Mutations in an antibody Fv designed against a flavoprotein domain-containing protein

Target, a flavoprotein domain-containing protein from Bilateria: MATRKKVLLGCTGSVATIKLPLLCEKLWEQNVDVRVVVTERAKHFLKEAELPPGTQILSDTVEWAAWQDRGDPVLHIDLVKWADVFLIAPLDANTLGKLASGICDNILTCVARAWDPMKPLLFCPAMNTKMWEHPITATQVNSSIL

Starting Fv: VH: QVQLQESGPGLVAPSQSLSITCTVSGFSLTDSNVNWVRQPPGKGLEWLGMIRARGRTTYNSALKSRLSISKDNSKSQVFLKMNSLHTDDTARYYCARSKNNFFAYWGQGTTLTVSS VL: DIVLTQSPASLSASVGETVTITCRASGNIFFSLAWYQQKQGKSPQLLVYYAAVKADGVPSRFSGSGSGTQYSLKINSLQPEDFGSYYCQHTADTSETFGGGTKLEIK

Folding the sequences together gives this model.
Amino acid sequence: MATRKKVLLGCTGSVATIKLPLLCEKLWEQNVDVRVVVTERAKHFLKEAELPPGTQILSDTVEWAAWQDRGDPVLHIDLVKWADVFLIAPLDANTLGKLASGICDNILTCVARAWDPMKPLLFCPAMNTKMWEHPITATQVNSSIL
Amino acid sequence: QVQLQESGPGLVAPSQSLSITCTVSGFSLTDSNVNWVRQPPGKGLEWLGMIRARGRTTYNSALKSRLSISKDNSKSQVFLKMNSLHTDDTARYYCARSKNNFFAYWGQGTTLTVSS
Amino acid sequence: DIVLTQSPASLSASVGETVTITCRASGNIFFSLAWYQQKQGKSPQLLVYYAAVKADGVPSRFSGSGSGTQYSLKINSLQPEDFGSYYCQHTADTSETFGGGTKLEIK
Repeated sequence: MATRKKVLLGCTGSVATIKLPLLCEKLWEQNVDVRVVVTERAKHFLKEAELPPGTQILSDTVEWAAWQDRGDPVLHIDLVKWADVFLIAPLDANTLGKLASGICDNILTCVARAWDPMKPLLFCPAMNTKMWEHPITATQVNSSIL
Repeated sequence: QVQLQESGPGLVAPSQSLSITCTVSGFSLTDSNVNWVRQPPGKGLEWLGMIRARGRTTYNSALKSRLSISKDNSKSQVFLKMNSLHTDDTARYYCARSKNNFFAYWGQGTTLTVSS
Repeated sequence: DIVLTQSPASLSASVGETVTITCRASGNIFFSLAWYQQKQGKSPQLLVYYAAVKADGVPSRFSGSGSGTQYSLKINSLQPEDFGSYYCQHTADTSETFGGGTKLEIK
């Protein structure tokens, strides 16, 4: 009947990343296709063995390996074409700053920069309450929405 | 050092059940996934199923009705059971630990012969 | 489910030659492909994962490449120890499948 929803999950270096396998499991149970992109720091918190079968974890290591032939299609462009929704959960303060300024220096931020503005981009900030209340943080969130 | 070792009955009659044990060392079953793969003589590799660190299982759909995978974390053992054996189930059976969903560590395998 | 078609099924080559083995997927697998080597009477050994990342201790003459649905394993300057069977494997969805294998024989 309906096509399976395709969700791209972005994970950053936050303790909240420990909870991502539970989210993936719930999405998998609802017949949602999930692929995960991670920052290098996020790898520290993500327990691969707790993910549903067939869940791909894609990092800069994978993109670098794919690029060794120069001029081949980039992984992050393929992921943008594949996904219906991009959800960044958790979004740490470092990555929020990169998104706000347009920096594209890892697979997650490159996906975000190439993301189709006609498709949903959602995020769950992982910053603590005091950092969230900081004036510069509000500026960074507003820039990311745009 | 990561090691996996299979042990099983070697020879089993048709229509009976198989039980093979994979004993692991150098890693914990509570944080790793273990897979079962078989290879009939002179043929290719066939994935049978997986047990995840948290205990959920996934099976090859063609064999699902006959397979059961379980484990004992405290004994570092994973168990493969297969019911209603046929001569076509004659193969070498491997257990393998996944790394990034790819099989980086394999046991030596154990041969099962299904014969009258 | 995604099906892997591996070719050729068998291949004869001489020491020193360069060979390429291919694996075609029935749908995009986003680099989630591994290559394994199996020598006669031995367990499979992981050579390449994520299409192009070499596993530890794998000689530089092995290289993986590809994207989308088309992937290849290239072996430059074959050595006597490279003869055996080669398998591709994907984990792009909830199925865990292998290609049919390629038997690499000395000419």

Numbering is sequential along each chain; binder residues are marked VH or VL, and unmarked residues belong to the target. All structures and binding outcomes here come from computation, not measurement.

The site centres on a target loop running from Leu51 to Leu58. Initially, VH meets Pro53 and the helical residues Glu25, Ala49 and Glu50, while VL meets Gln56, Trp28 and a largely nonpolar surface including Val62, Ala65 and Leu75.

Round 1. VH threonine 58, which grazes Pro53 from CDR-H2, is mutated to phenylalanine. Following this mutation, the binder is predicted to bind far less tightly, and the starting design is kept. No reliable bound structure emerges, so contacts cannot explain the loss.

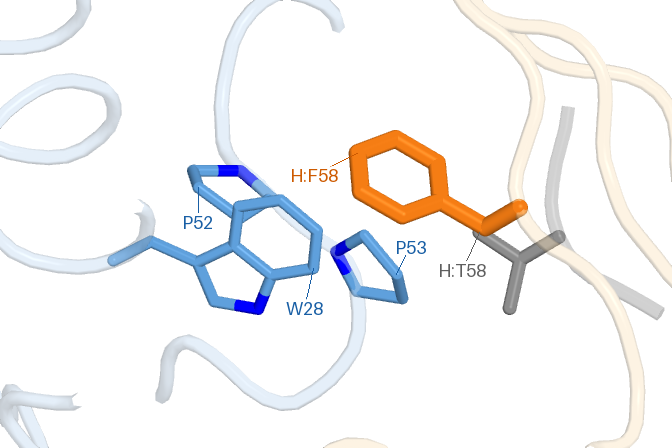
VH threonine 58 (gray) to phenylalanine (orange), with target Trp28, Pro52 and Pro53 in blue. Only one of the repeated predictions is pictured each time, with dashes for its possible hydrogen bonds; only those that persist from model to model count as bonds in the text.

Round 2. In CDR-L3, VL alanine 92 goes to serine and VL aspartate 93 to arginine; both originals only brush the surface around Gly54. The pair is flagged as probably tighter in predicted binding and is carried forward. VL Arg93 forms a salt bridge with Asp33, hydrogen-bonds to the Trp28 and Val32 backbones, and lies against Trp28 and the like-charged Arg4. VL Ser92 remains marginal, which suggests, without proving, that the arginine matters more.

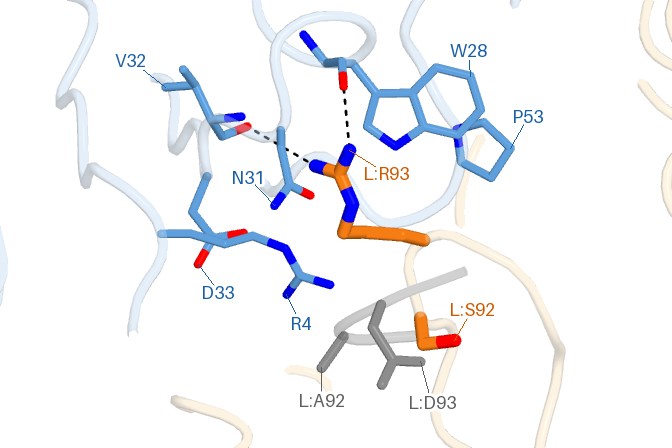
VL aspartate 93 to arginine and VL alanine 92 to serine near Arg4, Trp28 and Asp33, with the old binder overlaid on the new pose.

Round 3. VH lysine 99, skimming Glu48 and Ala49 from CDR-H3, goes to glycine, and VL arginine 93, the partner of Asp33, to lysine. If tested, this variant is expected to come out level with the best design so far, and it is not adopted. VL Lys93 retains the salt bridge, the Val32 bond and the Trp28 packing, so either long cation apparently serves.

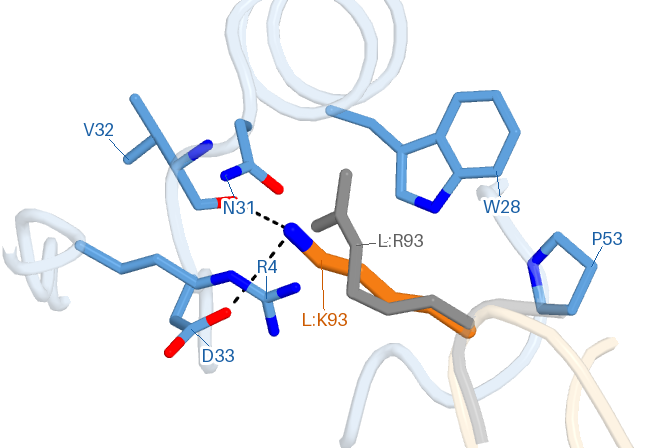
VL arginine 93 to lysine, beside Trp28, Val32 and Asp33.

Round 4. VH arginine 52 goes to lysine and VL arginine 93 to tyrosine. The former, in CDR-H2, engages Glu25, Pro53 and the Glu50 and Leu51 backbones; the latter holds Trp28 and Asp33. Following these mutations, predicted binding is far weaker than for the best design so far, which stands. The complex cannot be modelled with confidence, and neither mutation can be singled out.

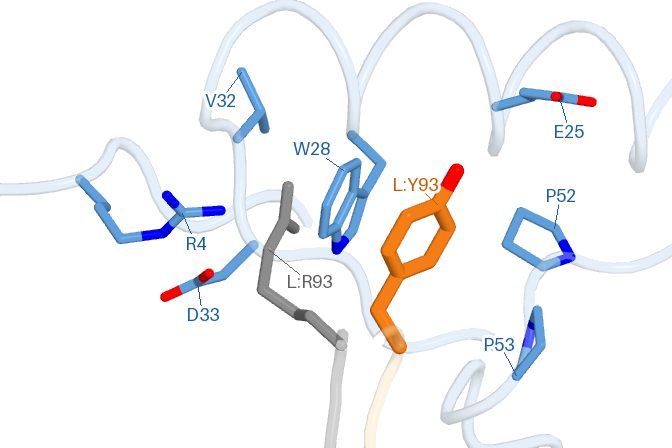
VL arginine 93 to tyrosine, with Arg4, Trp28 and Asp33.

Round 5. VH arginine 56, salt-bridged to Glu25 from CDR-H2, goes to serine, and VH lysine 99, at the fringe of Glu48 and Ala49, to arginine. The prediction flags this pair as probably indistinguishable from the best design so far, and neither is kept. VH Ser56 makes no lasting contact and VH Arg99 stays peripheral. VH Arg54 switches from Glu50 to Glu25, perhaps replacing the lost bridge.

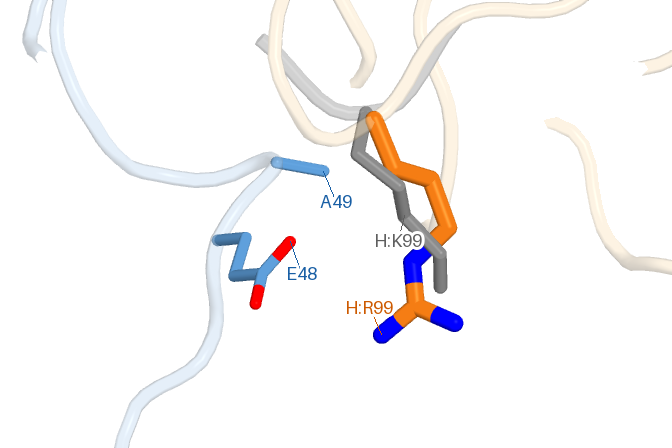
VH lysine 99 to arginine, beside Glu48 and Ala49.

Round 6. VH arginine 52, bound to Glu25 and the target loop, goes to lysine, and VL tyrosine 50 to phenylalanine. This CDR-L2 tyrosine rests on Gln56, Leu58 and Val62 and hydrogen-bonds to the Ile57 backbone. If tested, the variant is predicted to match the best design so far, which is retained. VH Lys52 loses Glu25 but keeps the Leu51 backbone bond and Pro53 packing, while VL Phe50 preserves the ring contacts. The Ile57 bond appears dispensable here.

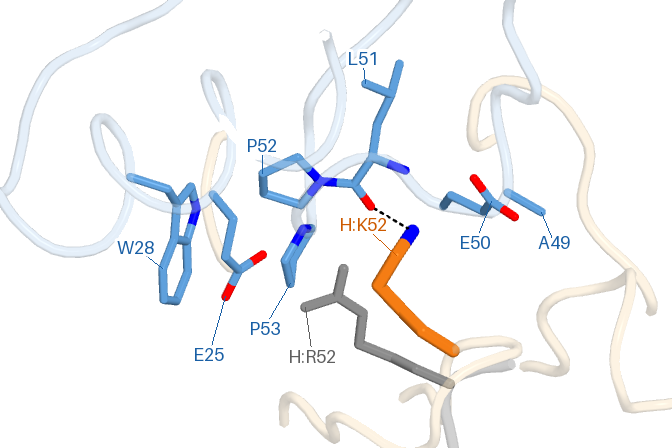
VH arginine 52 to lysine, with Glu25, Leu51 and Pro53.

Round 7. VL arginine 93, which contacts Arg4, Trp28, Val32 and Asp33, goes to glutamate. Following this charge reversal, the binder is expected to bind less tightly than the best design so far, and the arginine stays. VL Glu93 gives up those interactions and sits close to Asp33. Lost pairing and repulsion between carboxylates probably both contribute.

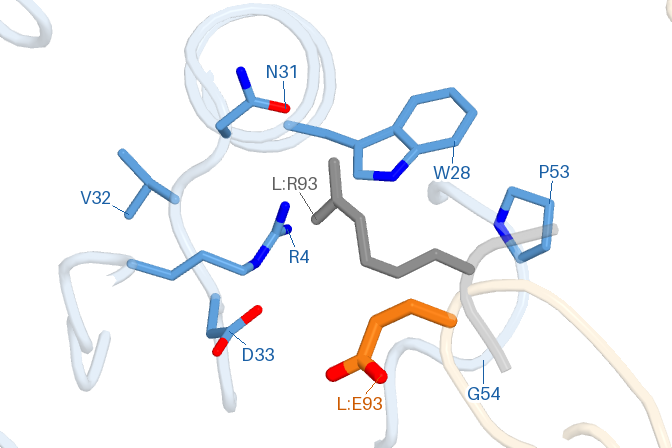
VL arginine 93 to glutamate, near Arg4, Trp28 and Asp33.

Round 8. VH arginine 54, paired with Glu50 from CDR-H2, goes to threonine, and VL arginine 93, paired with Asp33, to leucine. Modelling flags the variant as probably looser than the best design so far, and it is dropped. VH Thr54 has no stable partner, and VL Leu93 keeps only the Trp28 packing. Since the Glu50 bridge disappears without evident cost in rounds 3 and 5, the missing polar contacts at VL 93 are the likelier cause.

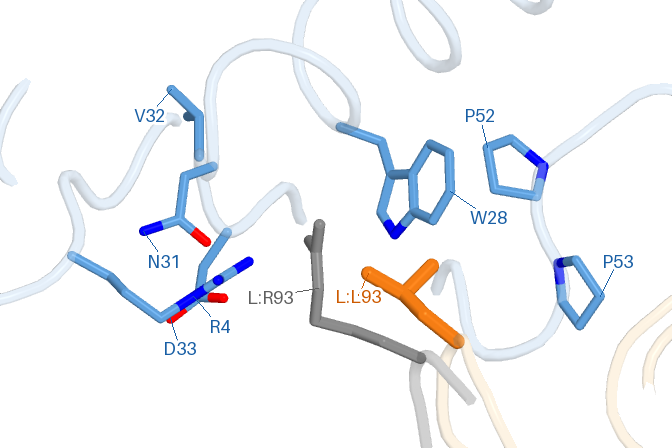
VL arginine 93 to leucine, with Trp28, Val32 and Asp33.

Round 9. VH asparagine 101, which meets Gly54 and the Thr55 backbone from CDR-H3, goes to serine. With it, VL tyrosine 50, bonded to Ile57, goes to phenylalanine, and VL arginine 93, bridging to Asp33, to tyrosine. If tested, the combination is expected to fall behind the best design so far, which is unchanged. The binder shifts: VH Ser101 bonds to the Gly54 backbone, and VL Tyr93 reaches Trp82 and hydrogen-bonds to Arg35 and the Val34 backbone. These gains may not repay the lost salt bridge, although no mutation is isolated.

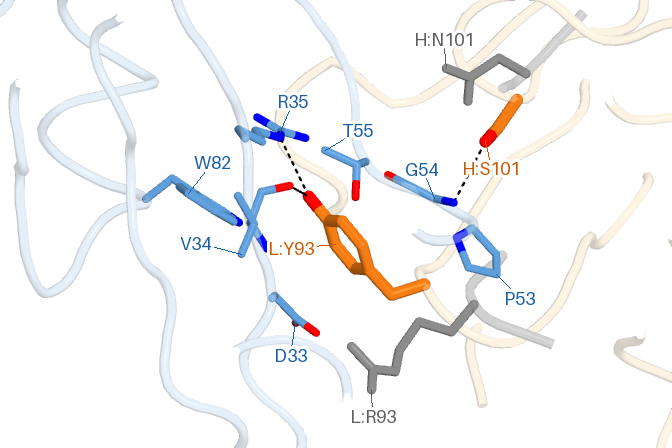
VL arginine 93 to tyrosine and VH asparagine 101 to serine, among Asp33, Arg35, Gly54 and Trp82.

Round 10. VL phenylalanine 31, resting on Leu75 from CDR-L1, goes to tyrosine. Following this mutation, the binder is predicted to bind more tightly and becomes the best design so far. VL Tyr31 keeps Leu75, adds Ala66 and hydrogen-bonds to Asp78. The hydroxyl plausibly satisfies a carboxylate bordering the nonpolar patch without sacrificing ring packing.

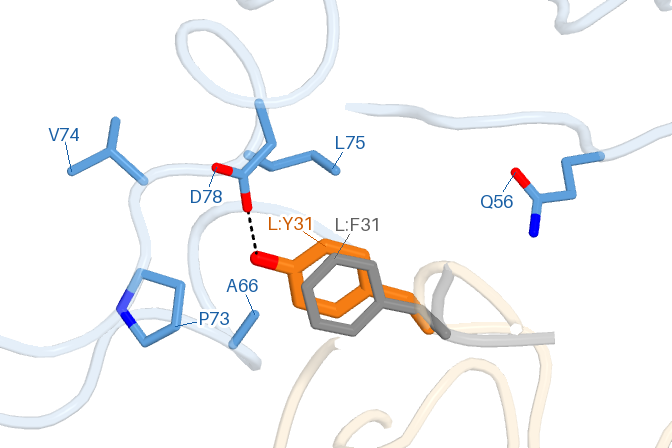
VL phenylalanine 31 to tyrosine, with Ala66, Leu75 and Asp78.

Round 11. VH aspartate 31, just reaching Ala49 from CDR-H1, and VL arginine 93, holding Trp28 and Asp33, both go to tyrosine. The pair is flagged as probably looser in predicted binding than the best design so far and is discarded. VH Tyr31 still hardly meets Ala49, while VL Tyr93 lies against Pro52 alone. Losing the arginine's network is again a plausible cause.

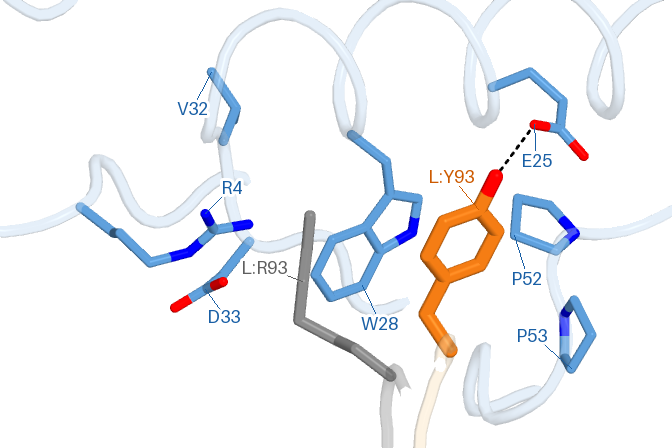
VL arginine 93 to tyrosine, near Trp28, Asp33 and Pro52.

Round 12. VH alanine 53 goes to valine, VH threonine 58 to phenylalanine and VL serine 32 to glycine. Beforehand, the alanine grazes Ala49, the threonine has no consistent contact, and the serine sits against Gln56. If tested, this variant is expected to come out ahead of the best design so far, and all three mutations are carried forward. VH Val53 covers Ala49 and Glu50, VH Phe58 lies against Trp28 and Pro53, and VL Gly32 largely releases Gln56. Broader CDR-H2 packing may explain the gain, but credit cannot be divided. Given round 1, the phenylalanine's effect seems to depend on the surrounding sequence.

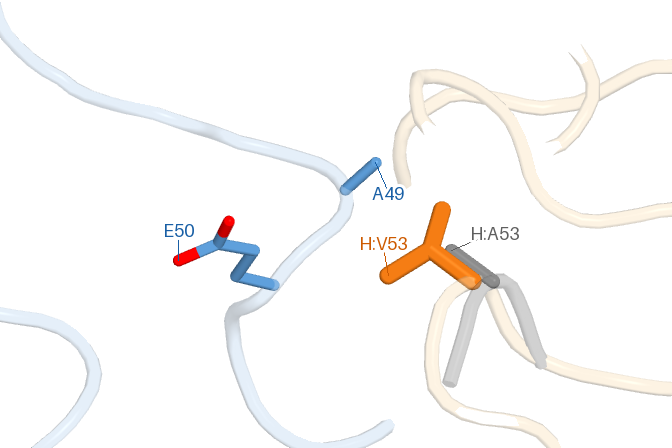
VH alanine 53 to valine, beside Ala49 and Glu50.

Round 13. VL alanine 52, touching Ala65 from CDR-L2, goes to phenylalanine. Following this mutation, the binder is predicted to bind about as tightly as the best design so far, so alanine remains. The ring adds Ala66, but VL Tyr31 loses that residue and VL Ser67 loses Pro73, suggesting that packing is merely redistributed.

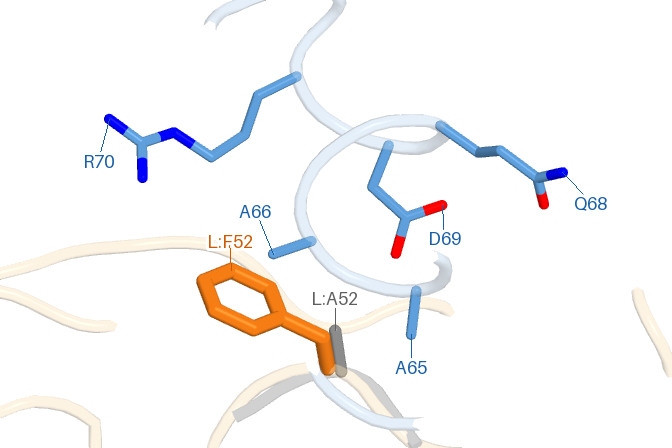
VL alanine 52 to phenylalanine, with Ala65, Ala66 and Gln68.

Round 14. VH aspartate 31, at the edge of Ala49, goes to glutamate, and VH asparagine 101, on Gly54 and the Thr55 backbone, to aspartate. Computation flags the pair as probably indistinguishable from the best design so far, and it is set aside. VH Glu31 stays marginal, and VH Asp101 bonds to the Gly54 backbone instead, possibly a near-even exchange.

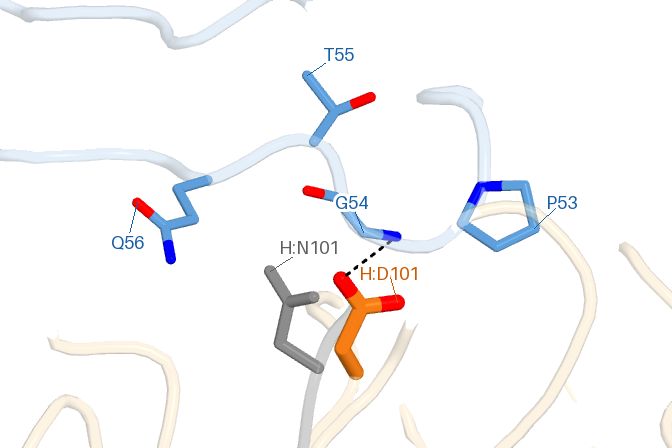
VH asparagine 101 to aspartate, beside Gly54 and Thr55.

Round 15. VH lysine 99, in glancing contact with Glu48 and Ala49, goes to phenylalanine. If tested, it is expected to finish level with the best design so far, and lysine is kept. The ring leans on Glu48, but this position seems to contribute little, consistent with the glycine and arginine variants.

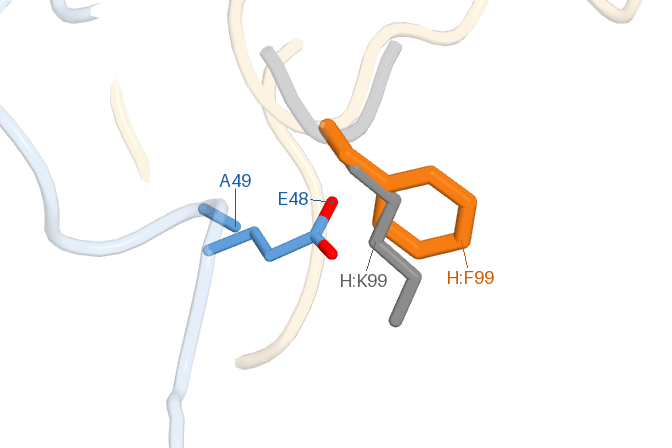
VH lysine 99 to phenylalanine, near Glu48 and Ala49.

Round 16. VH arginine 52, now hydrogen-bonded to the Ala49 and Leu51 backbones and lying on Pro53, goes to isoleucine. Following this mutation, the binder is predicted to bind far less tightly than the best design so far, and arginine is retained. VH Ile52 touches only Glu50. The target backbone probably needs a long hydrogen-bond donor here, which arginine or lysine can supply and isoleucine cannot.

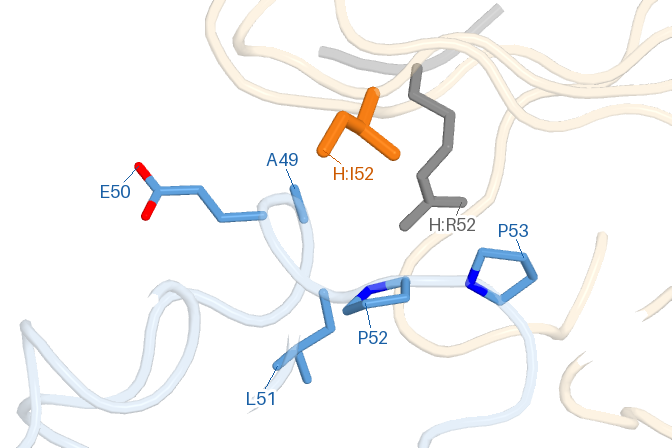
VH arginine 52 to isoleucine, with Ala49, Glu50, Leu51 and Pro53.

The best design overall comes from round 12 and carries VH Val53 and VH Phe58 with VL Tyr31, VL Gly32, VL Ser92 and VL Arg93. Its interface is modelled confidently, and its predicted binding is far better than that of the starting design.

Final Fv: VH: QVQLQESGPGLVAPSQSLSITCTVSGFSLTDSNVNWVRQPPGKGLEWLGMIRVRGRTFYNSALKSRLSISKDNSKSQVFLKMNSLHTDDTARYYCARSKNNFFAYWGQGTTLTVSS VL: DIVLTQSPASLSASVGETVTITCRASGNIFYGLAWYQQKQGKSPQLLVYYAAVKADGVPSRFSGSGSGTQYSLKINSLQPEDFGSYYCQHTSRTSETFGGGTKLEIK

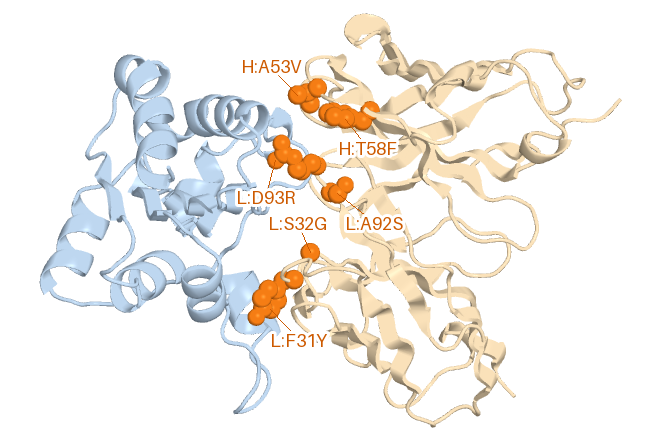
The final complex, with the target pale blue, the binder pale orange and side chains that differ from the start as orange spheres.

The predictions favor long, positive side chains at two positions: VL 93, facing Asp33 and Trp28, and VH 52, facing the backbone around Leu51. Arginine suits both, and lysine appears tolerated at either, although the variant combining VH Lys52 with VL Tyr93 fares badly. They also favor tyrosine at VL 31, joining Leu75 packing to an Asp78 hydrogen bond. Aromatic rings at VL 30, which is never varied, and VL 50 cover the neighbouring helices. Valine at VH 53 and phenylalanine at VH 58 are supported only as a set with VL Gly32.

The predictions argue against isoleucine at VH 52, an acid at VL 93 and VH Phe58 added alone to the starting design. Every variant with leucine or tyrosine at VL 93 also falls behind. The mutations tried at VH 31, VH 99 and VL 52 offer no predicted gain.